Designing a nanobody against PAG1

The target is the PAG1 protein of Curionopolis virus: MKSLGDWLFQYSLDRSLFVTRMFESEEEFLDFYVDLYIACKSVNESIHVTVTRSLIDPFHVIFRIWQT

The starting binder is a nanobody, numbered straight along its chain: EVQLVESGGGLVQPGGSLRLSCAASGVTFYIFMMGWFRQAPGKGREFVATHKSSKYSGRTNYADSVKGRFTISRDNAGNSVYLQMNSLRAEDTAVYYCLFLEFDLSPGFSSYDYWGQGTQVTVSS

The two are predicted to dock like this:
């Protein structure tokens, strides 16, 4: 599997990426979010992460990675 | 309102040490991460180190370029973060920025990032 940094570099050129993930706990979700945030900012400070969570299952999470 | 106060930068010779500090005030939400980035002249910001919440293990991560030389730590209250920099090299010359990331887990999800103004570290003979 390519690293998060490799993914984000490739997708920063396309300026948008959607990733859907299921988590087992709040800790797992927050841990992943922080790692993703750091990876994005390590590639380019203009890369952003937007989170959308299911109303029924808040650990069914959609991440949008995009660049201004 | 959250405010960050950075200190500890300066001029040092190669092989020397410095300790950076960053104190956060006005915290109102769950704190998950504090950390450091740096920016050398003409380059983008580079990840240095992070310290995640003690509630969830207190994990630390480092950029490969600083492993074994830099140590991140937090105080008991978790509102201050420190970067002990040893065996400094010329390539460590940069403005160092404190990063503070907190979350609001109310019905949705909101994250808030705060960046310090930066503190200059210069490693030169």
């Amino acid at each position: 599997m390519k690293s998060l940094g490799d993914w984000l570099f490739q997708y920063s050129l396309d300026r948008s990426l959607f990733v859907t993930r299921m988590f087992e706990s709040e800790e797992e979700f927050l841990d992943f979010y922080v790692d993703l945030y750091i990876a994005c900012k390590s590639v380019n400070e203009s890369i952003h992460v937007t989170v959308t969570r299911s109303l029924i299952d808040p650990f069914h999470v959609i991440f949008r990675i995009w660049q201004t | 309102e959250v405010q960050l106060v950075e200190s500890g930068g300066g001029l040092v010779q190669p092989g020397g040490s410095l300790r950076l500090s960053c104190a956060a005030s006005g915290v109102t939400f769950y704190i998950f991460m504090m950390g450091w980035f740096r920016q050398a002249p003409g380059k983008g910001r580079e990840f240095v180190a992070t310290h995640k919440s003690s509630k969830y293990s207190g994990r630390t991560n480092y950029a490969d370029s600083v492993k074994g030389r830099f140590t991140i730590s937090r105080d008991n209250a978790g509102n201050s973060v420190y970067l002990q920099m040893n065996s400094l090299r010329a390539e460590d010359t940069a403005v160092y920025y404190c990063l503070f990331l907190e979350f609001d887990l109310s019905p949705g999800f909101s994250s808030y990032d705060y960046w310090g103004q930066g503190t200059q570290v210069t490693v030169s003979s």

Every structure and binding change described here is a computer's prediction, not an experimental observation.

1. K52, in the binder's CDR2, forms salt bridges with target D31 and D35 and lies against V34. Is the binder weaker or stronger with K52R? Neither, by the prediction, so the starting design remains the template, the best so far. The pose shifts: arginine pairs with target E27 and D31, while binder Y56 loses its hold on E26 and E27. One positive side chain seems to serve about as well as the other here.

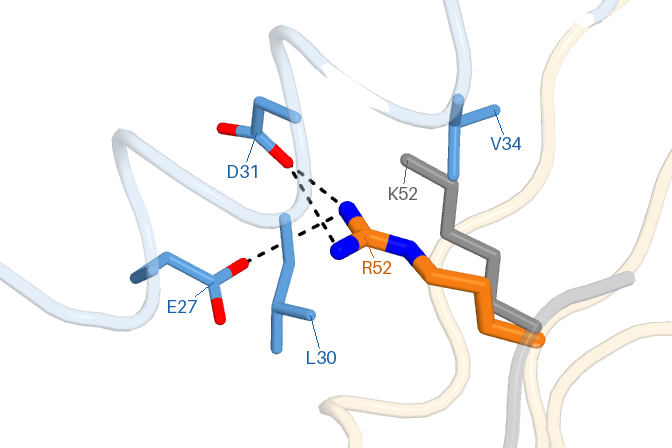
K52R with target E27, L30, D31 and V34, the old binder laid onto the new pose; in the close-ups, old side chains are gray, new ones orange and target residues blue. Only one of the repeated predictions is pictured each time, with dashes for its possible hydrogen bonds; the text counts only contacts that most of the models share.

2. S111, in the binder's CDR3, touches target Y33 and hydrogen-bonds to it. Does S111V represent an improvement in binding? Yes, a predicted improvement, and it enters the template. Valine gives up the hydrogen bond but rests against both F29 and Y33 of the target. These aromatic rings probably favor a nonpolar neighbor over a hydroxyl.

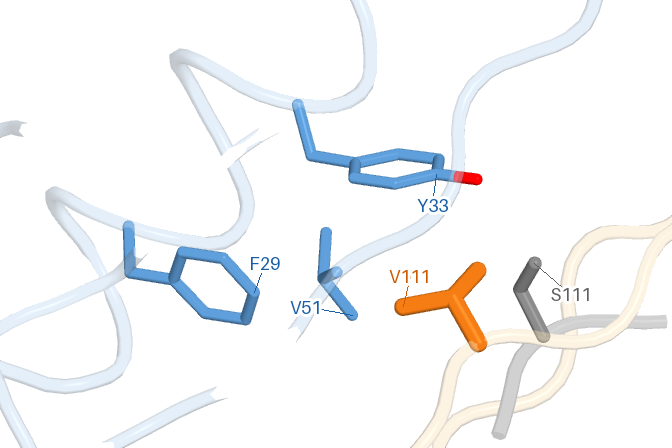
S111V with target F29, Y33 and V51.

3. The binder's M33, in CDR1, rests on target V34. Does M33I help or hurt? It hurts in the model, and methionine stays. Isoleucine still reaches V34, but binder F32 loses target Y33, and binder K52 loses V34 and D35. A side chain branched near the backbone may fit less easily than flexible methionine, unsettling its neighbors.

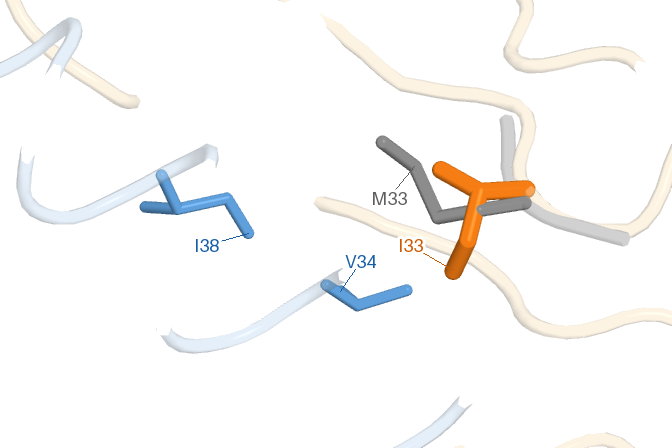
M33I with target V34 and I38.

4. S106, in the binder's CDR3, only grazes target R53. Is binding weaker or stronger with S106G? Weaker, as computed, so the replacement is dropped. Glycine grazes R53 too, and the contacts offer no explanation. Its extra backbone freedom might make the loop harder to hold in shape.

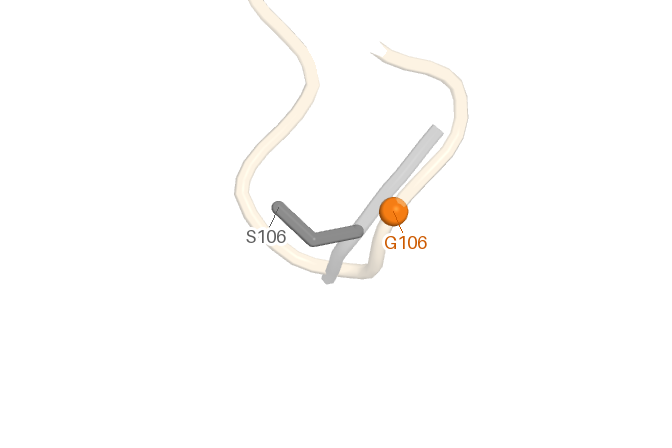
S106G, with no target residue close enough to be drawn.

5. The binder's F109, in CDR3, lies against target F29 and R53. Does the F109W variant improve on the template? Yes, it is predicted to bind better and is carried forward. Tryptophan keeps those partners and adds target S25, E26 and V61. The larger ring system spans the space between helix and strands, and likely buries surface that phenylalanine leaves open.

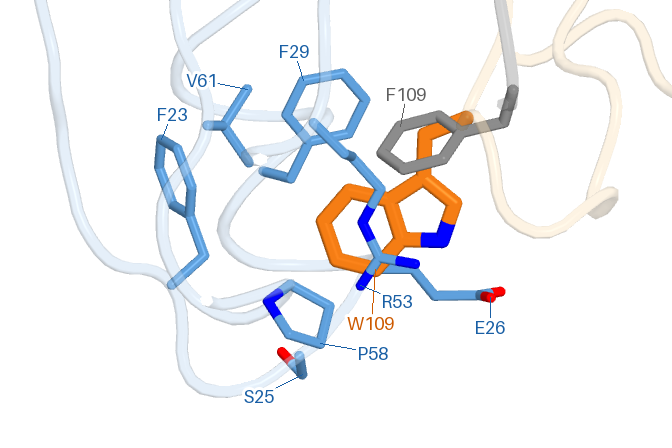
F109W with target F23, S25, E26, F29, R53, P58 and V61.

6. With the binder's W109 now touching target S25, E26, F29, R53 and V61, does W109R help or hurt? It is expected to hurt, and tryptophan stays. Arginine makes only glancing contact with target R53, and binder P107 loses its backbone hydrogen bond to that residue. The loss of the aromatic surface is the likely cost, perhaps compounded by putting two positive charges close together.

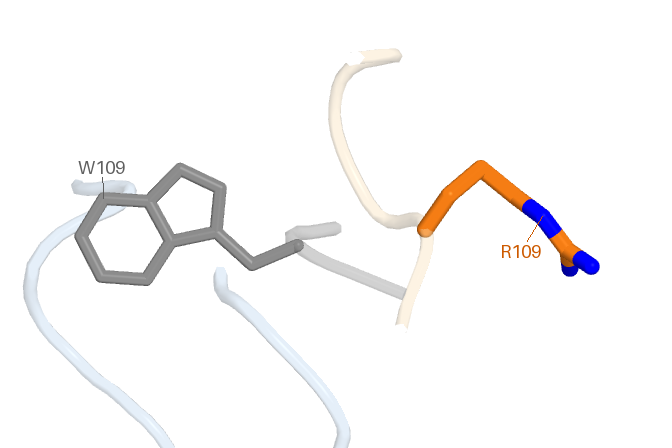
W109R, the old binder laid onto the new pose, with no target residue close enough to be drawn.

7. In the current template, binder K52 pairs with target D31 and touches V34. Is this binder weaker or stronger with K52R? Again the model says neither, and lysine stays. Arginine keeps both contacts, adding a salt bridge to target D35 and a hydrogen bond to the backbone of D31. Extra polar contacts may earn little because they replace favorable interactions with water.

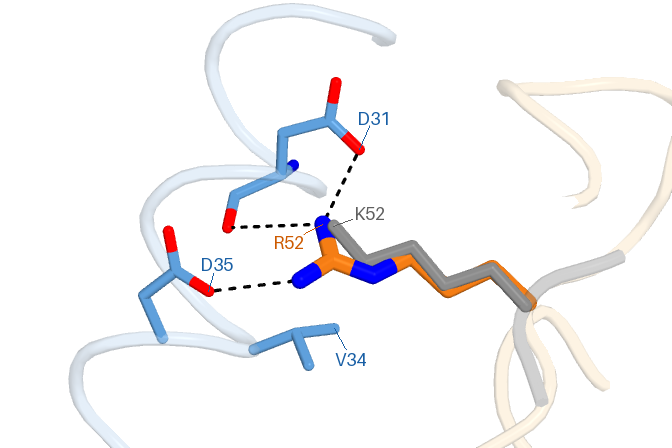
K52R with target D31, V34 and D35.

8. K55, in the binder's CDR2, has no lasting contact with the target. Does K55R represent an improvement? No; predicted binding is neither better nor worse, and the template stands. Arginine does form a salt bridge with target E26, but pinning down a long, mobile side chain may cost about as much as the pairing returns.

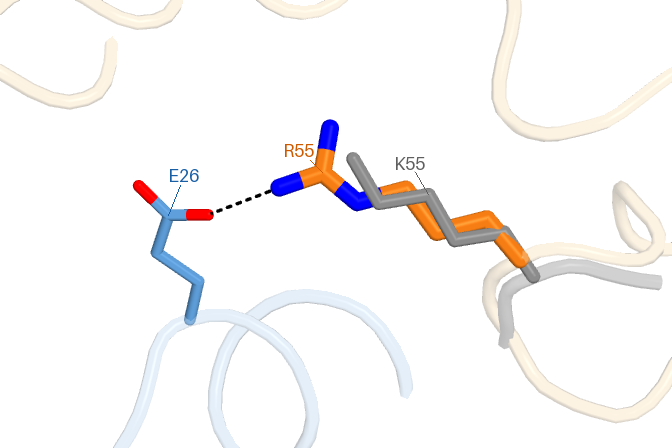
K55R with target E26.

9. L105, in the binder's CDR3, just brushes target E26. Does L105V help or hurt? Neither, according to the calculation, so leucine remains. Valine brushes E26 in the same way, which suggests that this position contributes little through nonpolar contact.

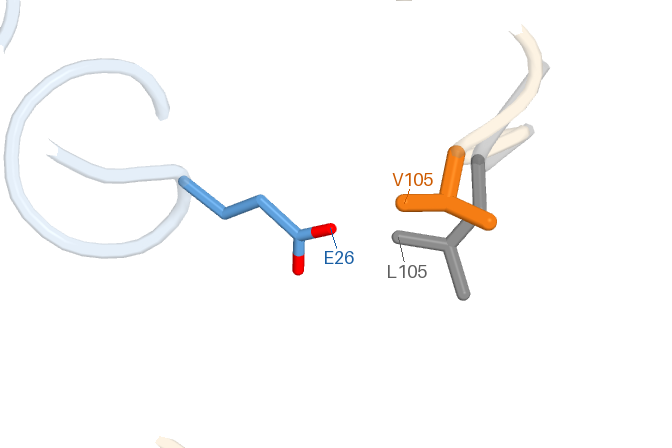
L105V with target E26.

10. The binder's L99, at the base of CDR3, sits against target Y37. Is binding weaker or stronger with L99W? It is predicted to be far weaker, and the template is unchanged. The model cannot place this binder reliably, so there are no new contacts to interpret. Tryptophan may simply be too large for the space beside Y37.

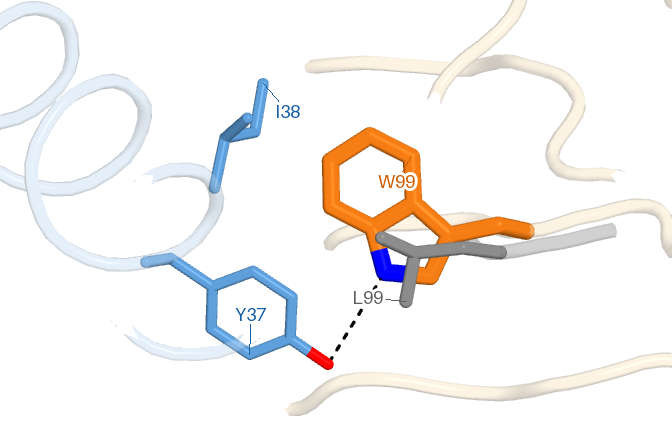
L99W with target Y37 and I38.

11. On the binder, F32 touches target L30 and V34, T50 touches I38, and L105 skims E26. Does F32W+T50G+L105K improve binding? No, the model shows a regression, and none of the replacements is kept. W32 retains L30 and V34, K105 gains a salt bridge to E26, and G50 lets go of I38. Uncovering I38 could be the cost, but the step cannot separate the three effects.

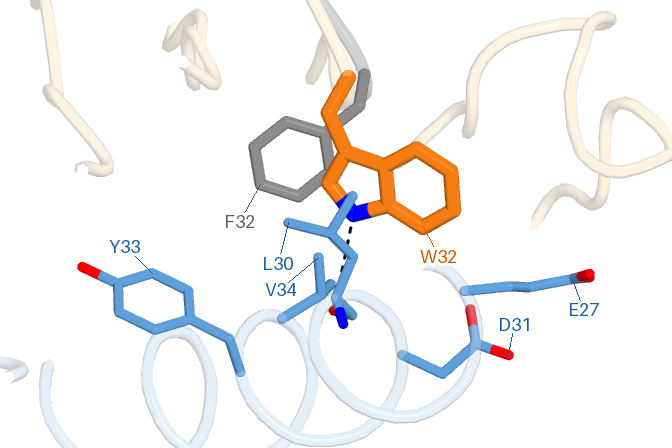
F32W with target E27, L30, D31, Y33 and V34.

12. The binder's L101, in CDR3, nestles against target Y33 and Y37. Does L101K help or hurt? It hurts badly in the prediction, so leucine stays. No trustworthy arrangement of the complex emerges. A plausible reason is that lysine would bury a charge on a largely nonpolar face of the helix.

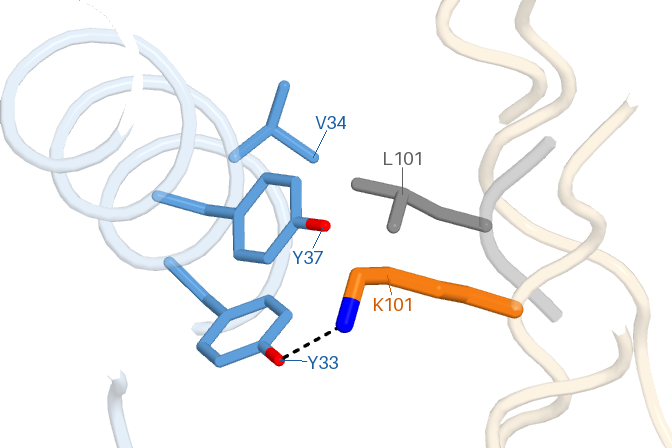
L101K with target Y33, V34 and Y37.

13. Binder L101 still lies against target Y33 and Y37. Is binding weaker or stronger with L101W? Far weaker, as modelled, and leucine again stays. Tryptophan touches both tyrosines and also target V34, but binder T50 loses I38, and binder K52 loses V34 while picking up E27. The bulky ring may push neighbors off the helix. Together with the lysine result, this suggests a site that needs both nonpolar character and moderate size.

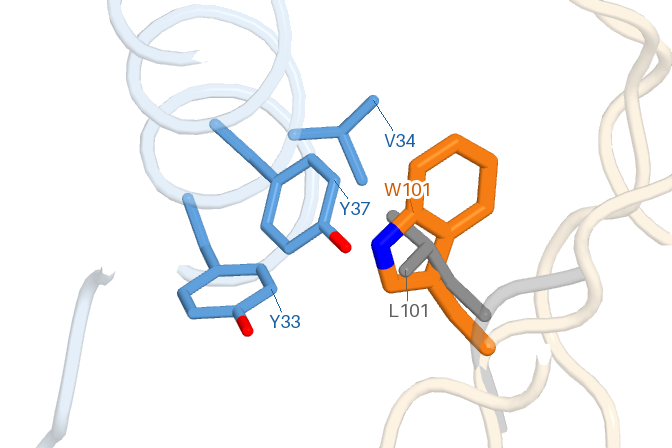
L101W with target Y33, V34 and Y37.

14. F103, in the binder's CDR3, contacts target E26, F29 and L30. Is F103Y an improvement? No, it is a computed regression and is set aside. Tyrosine keeps E26 and L30 but loses F29. Its hydroxyl may be poorly accommodated, moving the ring away from its aromatic partner.

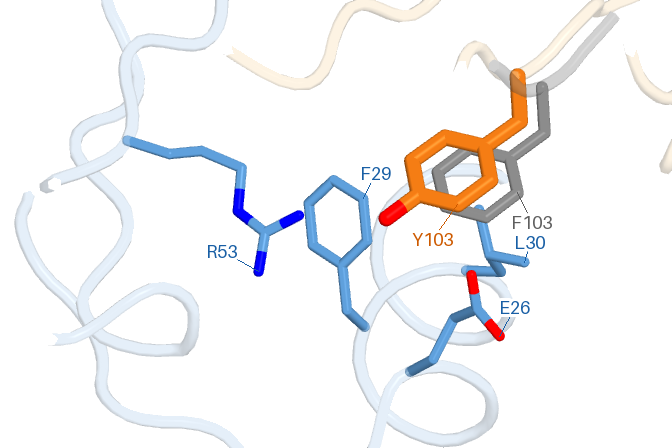
F103Y with target E26, F29, L30 and R53.

15. Binder F32 rests on target L30 and V34, binder L99 meets Y37, and binder G108 lightly touches V51 and R53. Does F32Y+L99Y+G108L help or hurt? The combination is predicted to hurt and is discarded. Y99 keeps Y37 and L108 reaches target L55, but Y32 has no stable partner. Binder K52 also trades D31 for D35, and binder P107 loses its hydrogen bond to R53. The larger side chains may disturb the fit, though no single one can be blamed.

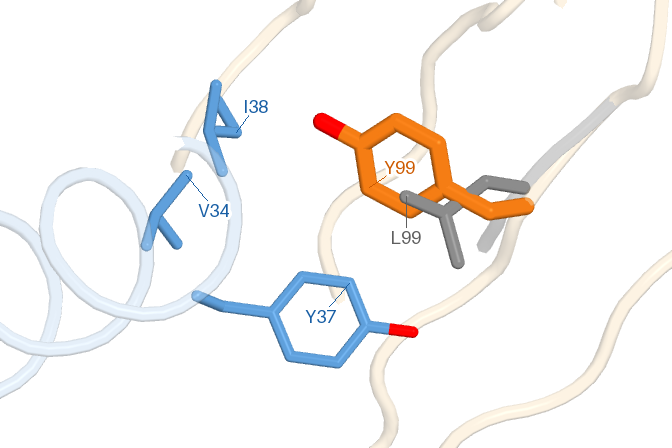
L99Y with target V34, Y37 and I38.

16. The binder's V111 lies against target F29 and Y33. Is binding weaker or stronger with V111T? Weaker in the model, so valine is retained. Threonine touches both rings and restores a hydrogen bond to Y33, while binder W109 loses target S25. Because threonine and valine are so alike in shape, this supports the inference from step 2 that nonpolar surface is worth more here than a hydrogen bond.

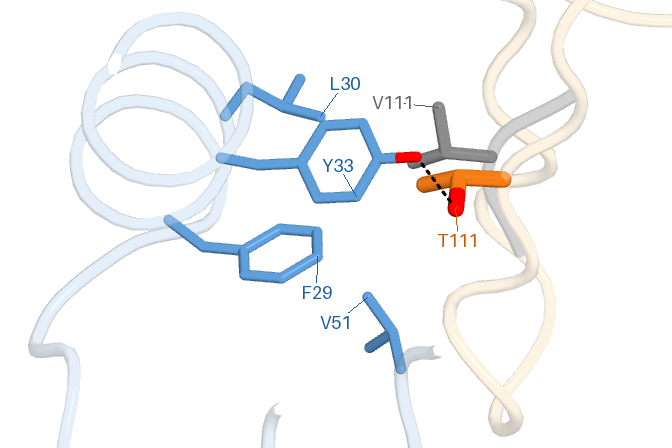
V111T with target F29, L30, Y33 and V51.

17. Binder F32 touches target L30 and V34; binder Y56, in CDR2, hydrogen-bonds to E26 and contacts E27 and L30; and binder F103 meets E26, F29 and L30. Does F32W+Y56H+F103L represent an improvement? No, a large predicted regression, and the template stands. The model finds no dependable binding position. All three original rings touch target L30, so changing them together may disrupt that patch, but their separate effects are unknown.

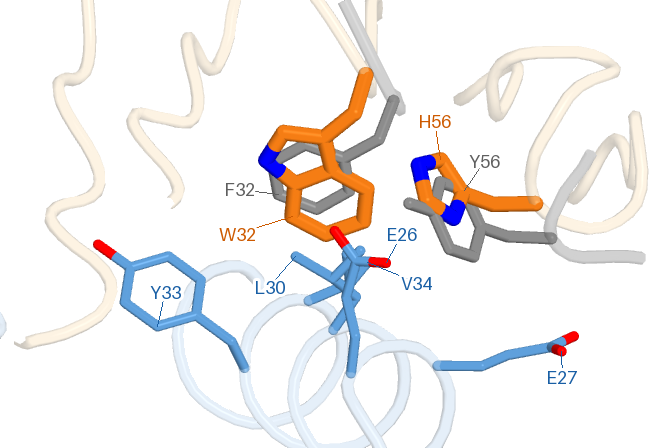
Y56H and F32W with target E26, E27, L30, Y33 and V34.

18. Binder K52 pairs with target D31 and touches V34; binder Y56 hydrogen-bonds to E26 and contacts E27 and L30; and binder L105 grazes E26. Does K52R+Y56T+L105S help or hurt? It helps, by the prediction, and becomes the template. R52 keeps only the D31 salt bridge, T56 makes no sustained contact, and S105 still grazes E26. Binder F32 gains target Y33, while binder P107 loses its bond to R53 and W109 loses S25. These contacts do not explain the gain. K52R alone makes no clear difference and the other two are not tested singly, so the credit belongs to the combination.

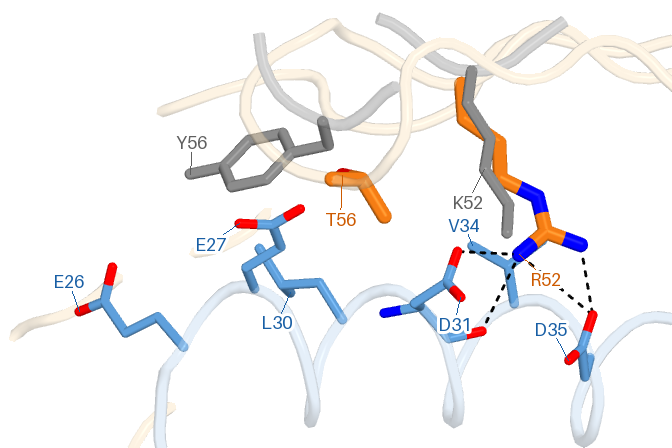
K52R and Y56T with target E26, E27, L30, D31, V34 and D35.

The best design overall carries K52R+Y56T+L105S+F109W+V111 in place of the original K52, Y56, L105, F109 and S111. It is predicted to bind far better than the starting nanobody, with moderate confidence in the modelled interface.

Its sequence is: EVQLVESGGGLVQPGGSLRLSCAASGVTFYIFMMGWFRQAPGKGREFVATHRSSKTSGRTNYADSVKGRFTISRDNAGNSVYLQMNSLRAEDTAVYYCLFLEFDSSPGWSVYDYWGQGTQVTVSS

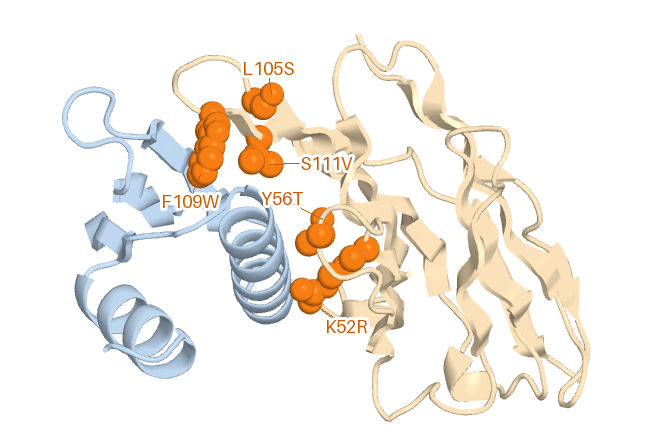
The whole final complex, with the target pale blue, the binder pale orange and the side chains that differ from the start as orange spheres.

What does this target want from a binder? The predictions favor close nonpolar coverage of the helix face bearing target F29, L30, Y33, V34, Y37 and I38. On the binder, that means tryptophan at 109, reaching from the helix to target R53 and V61; valine at 111, against F29 and Y33; phenylalanine at 103, against F29 and L30; leucines at 99 and 101, beside Y37; and methionine at 33, on V34. Binder F32, F37, F47 and T50 complete the coverage, and D113 and W115 hydrogen-bond to target Y37, though none of these is tested on its own.

Either lysine or arginine at binder position 52 can pair with target D31, and small polar residues at 56 and 105 are favored in combination with that arginine. Extra salt bridges alone bring no clear predicted gain. The predictions argue against tryptophan at 99 or 101, a positive charge at 101 or 109, a hydroxyl at 103 or 111, isoleucine at 33 and glycine at 106.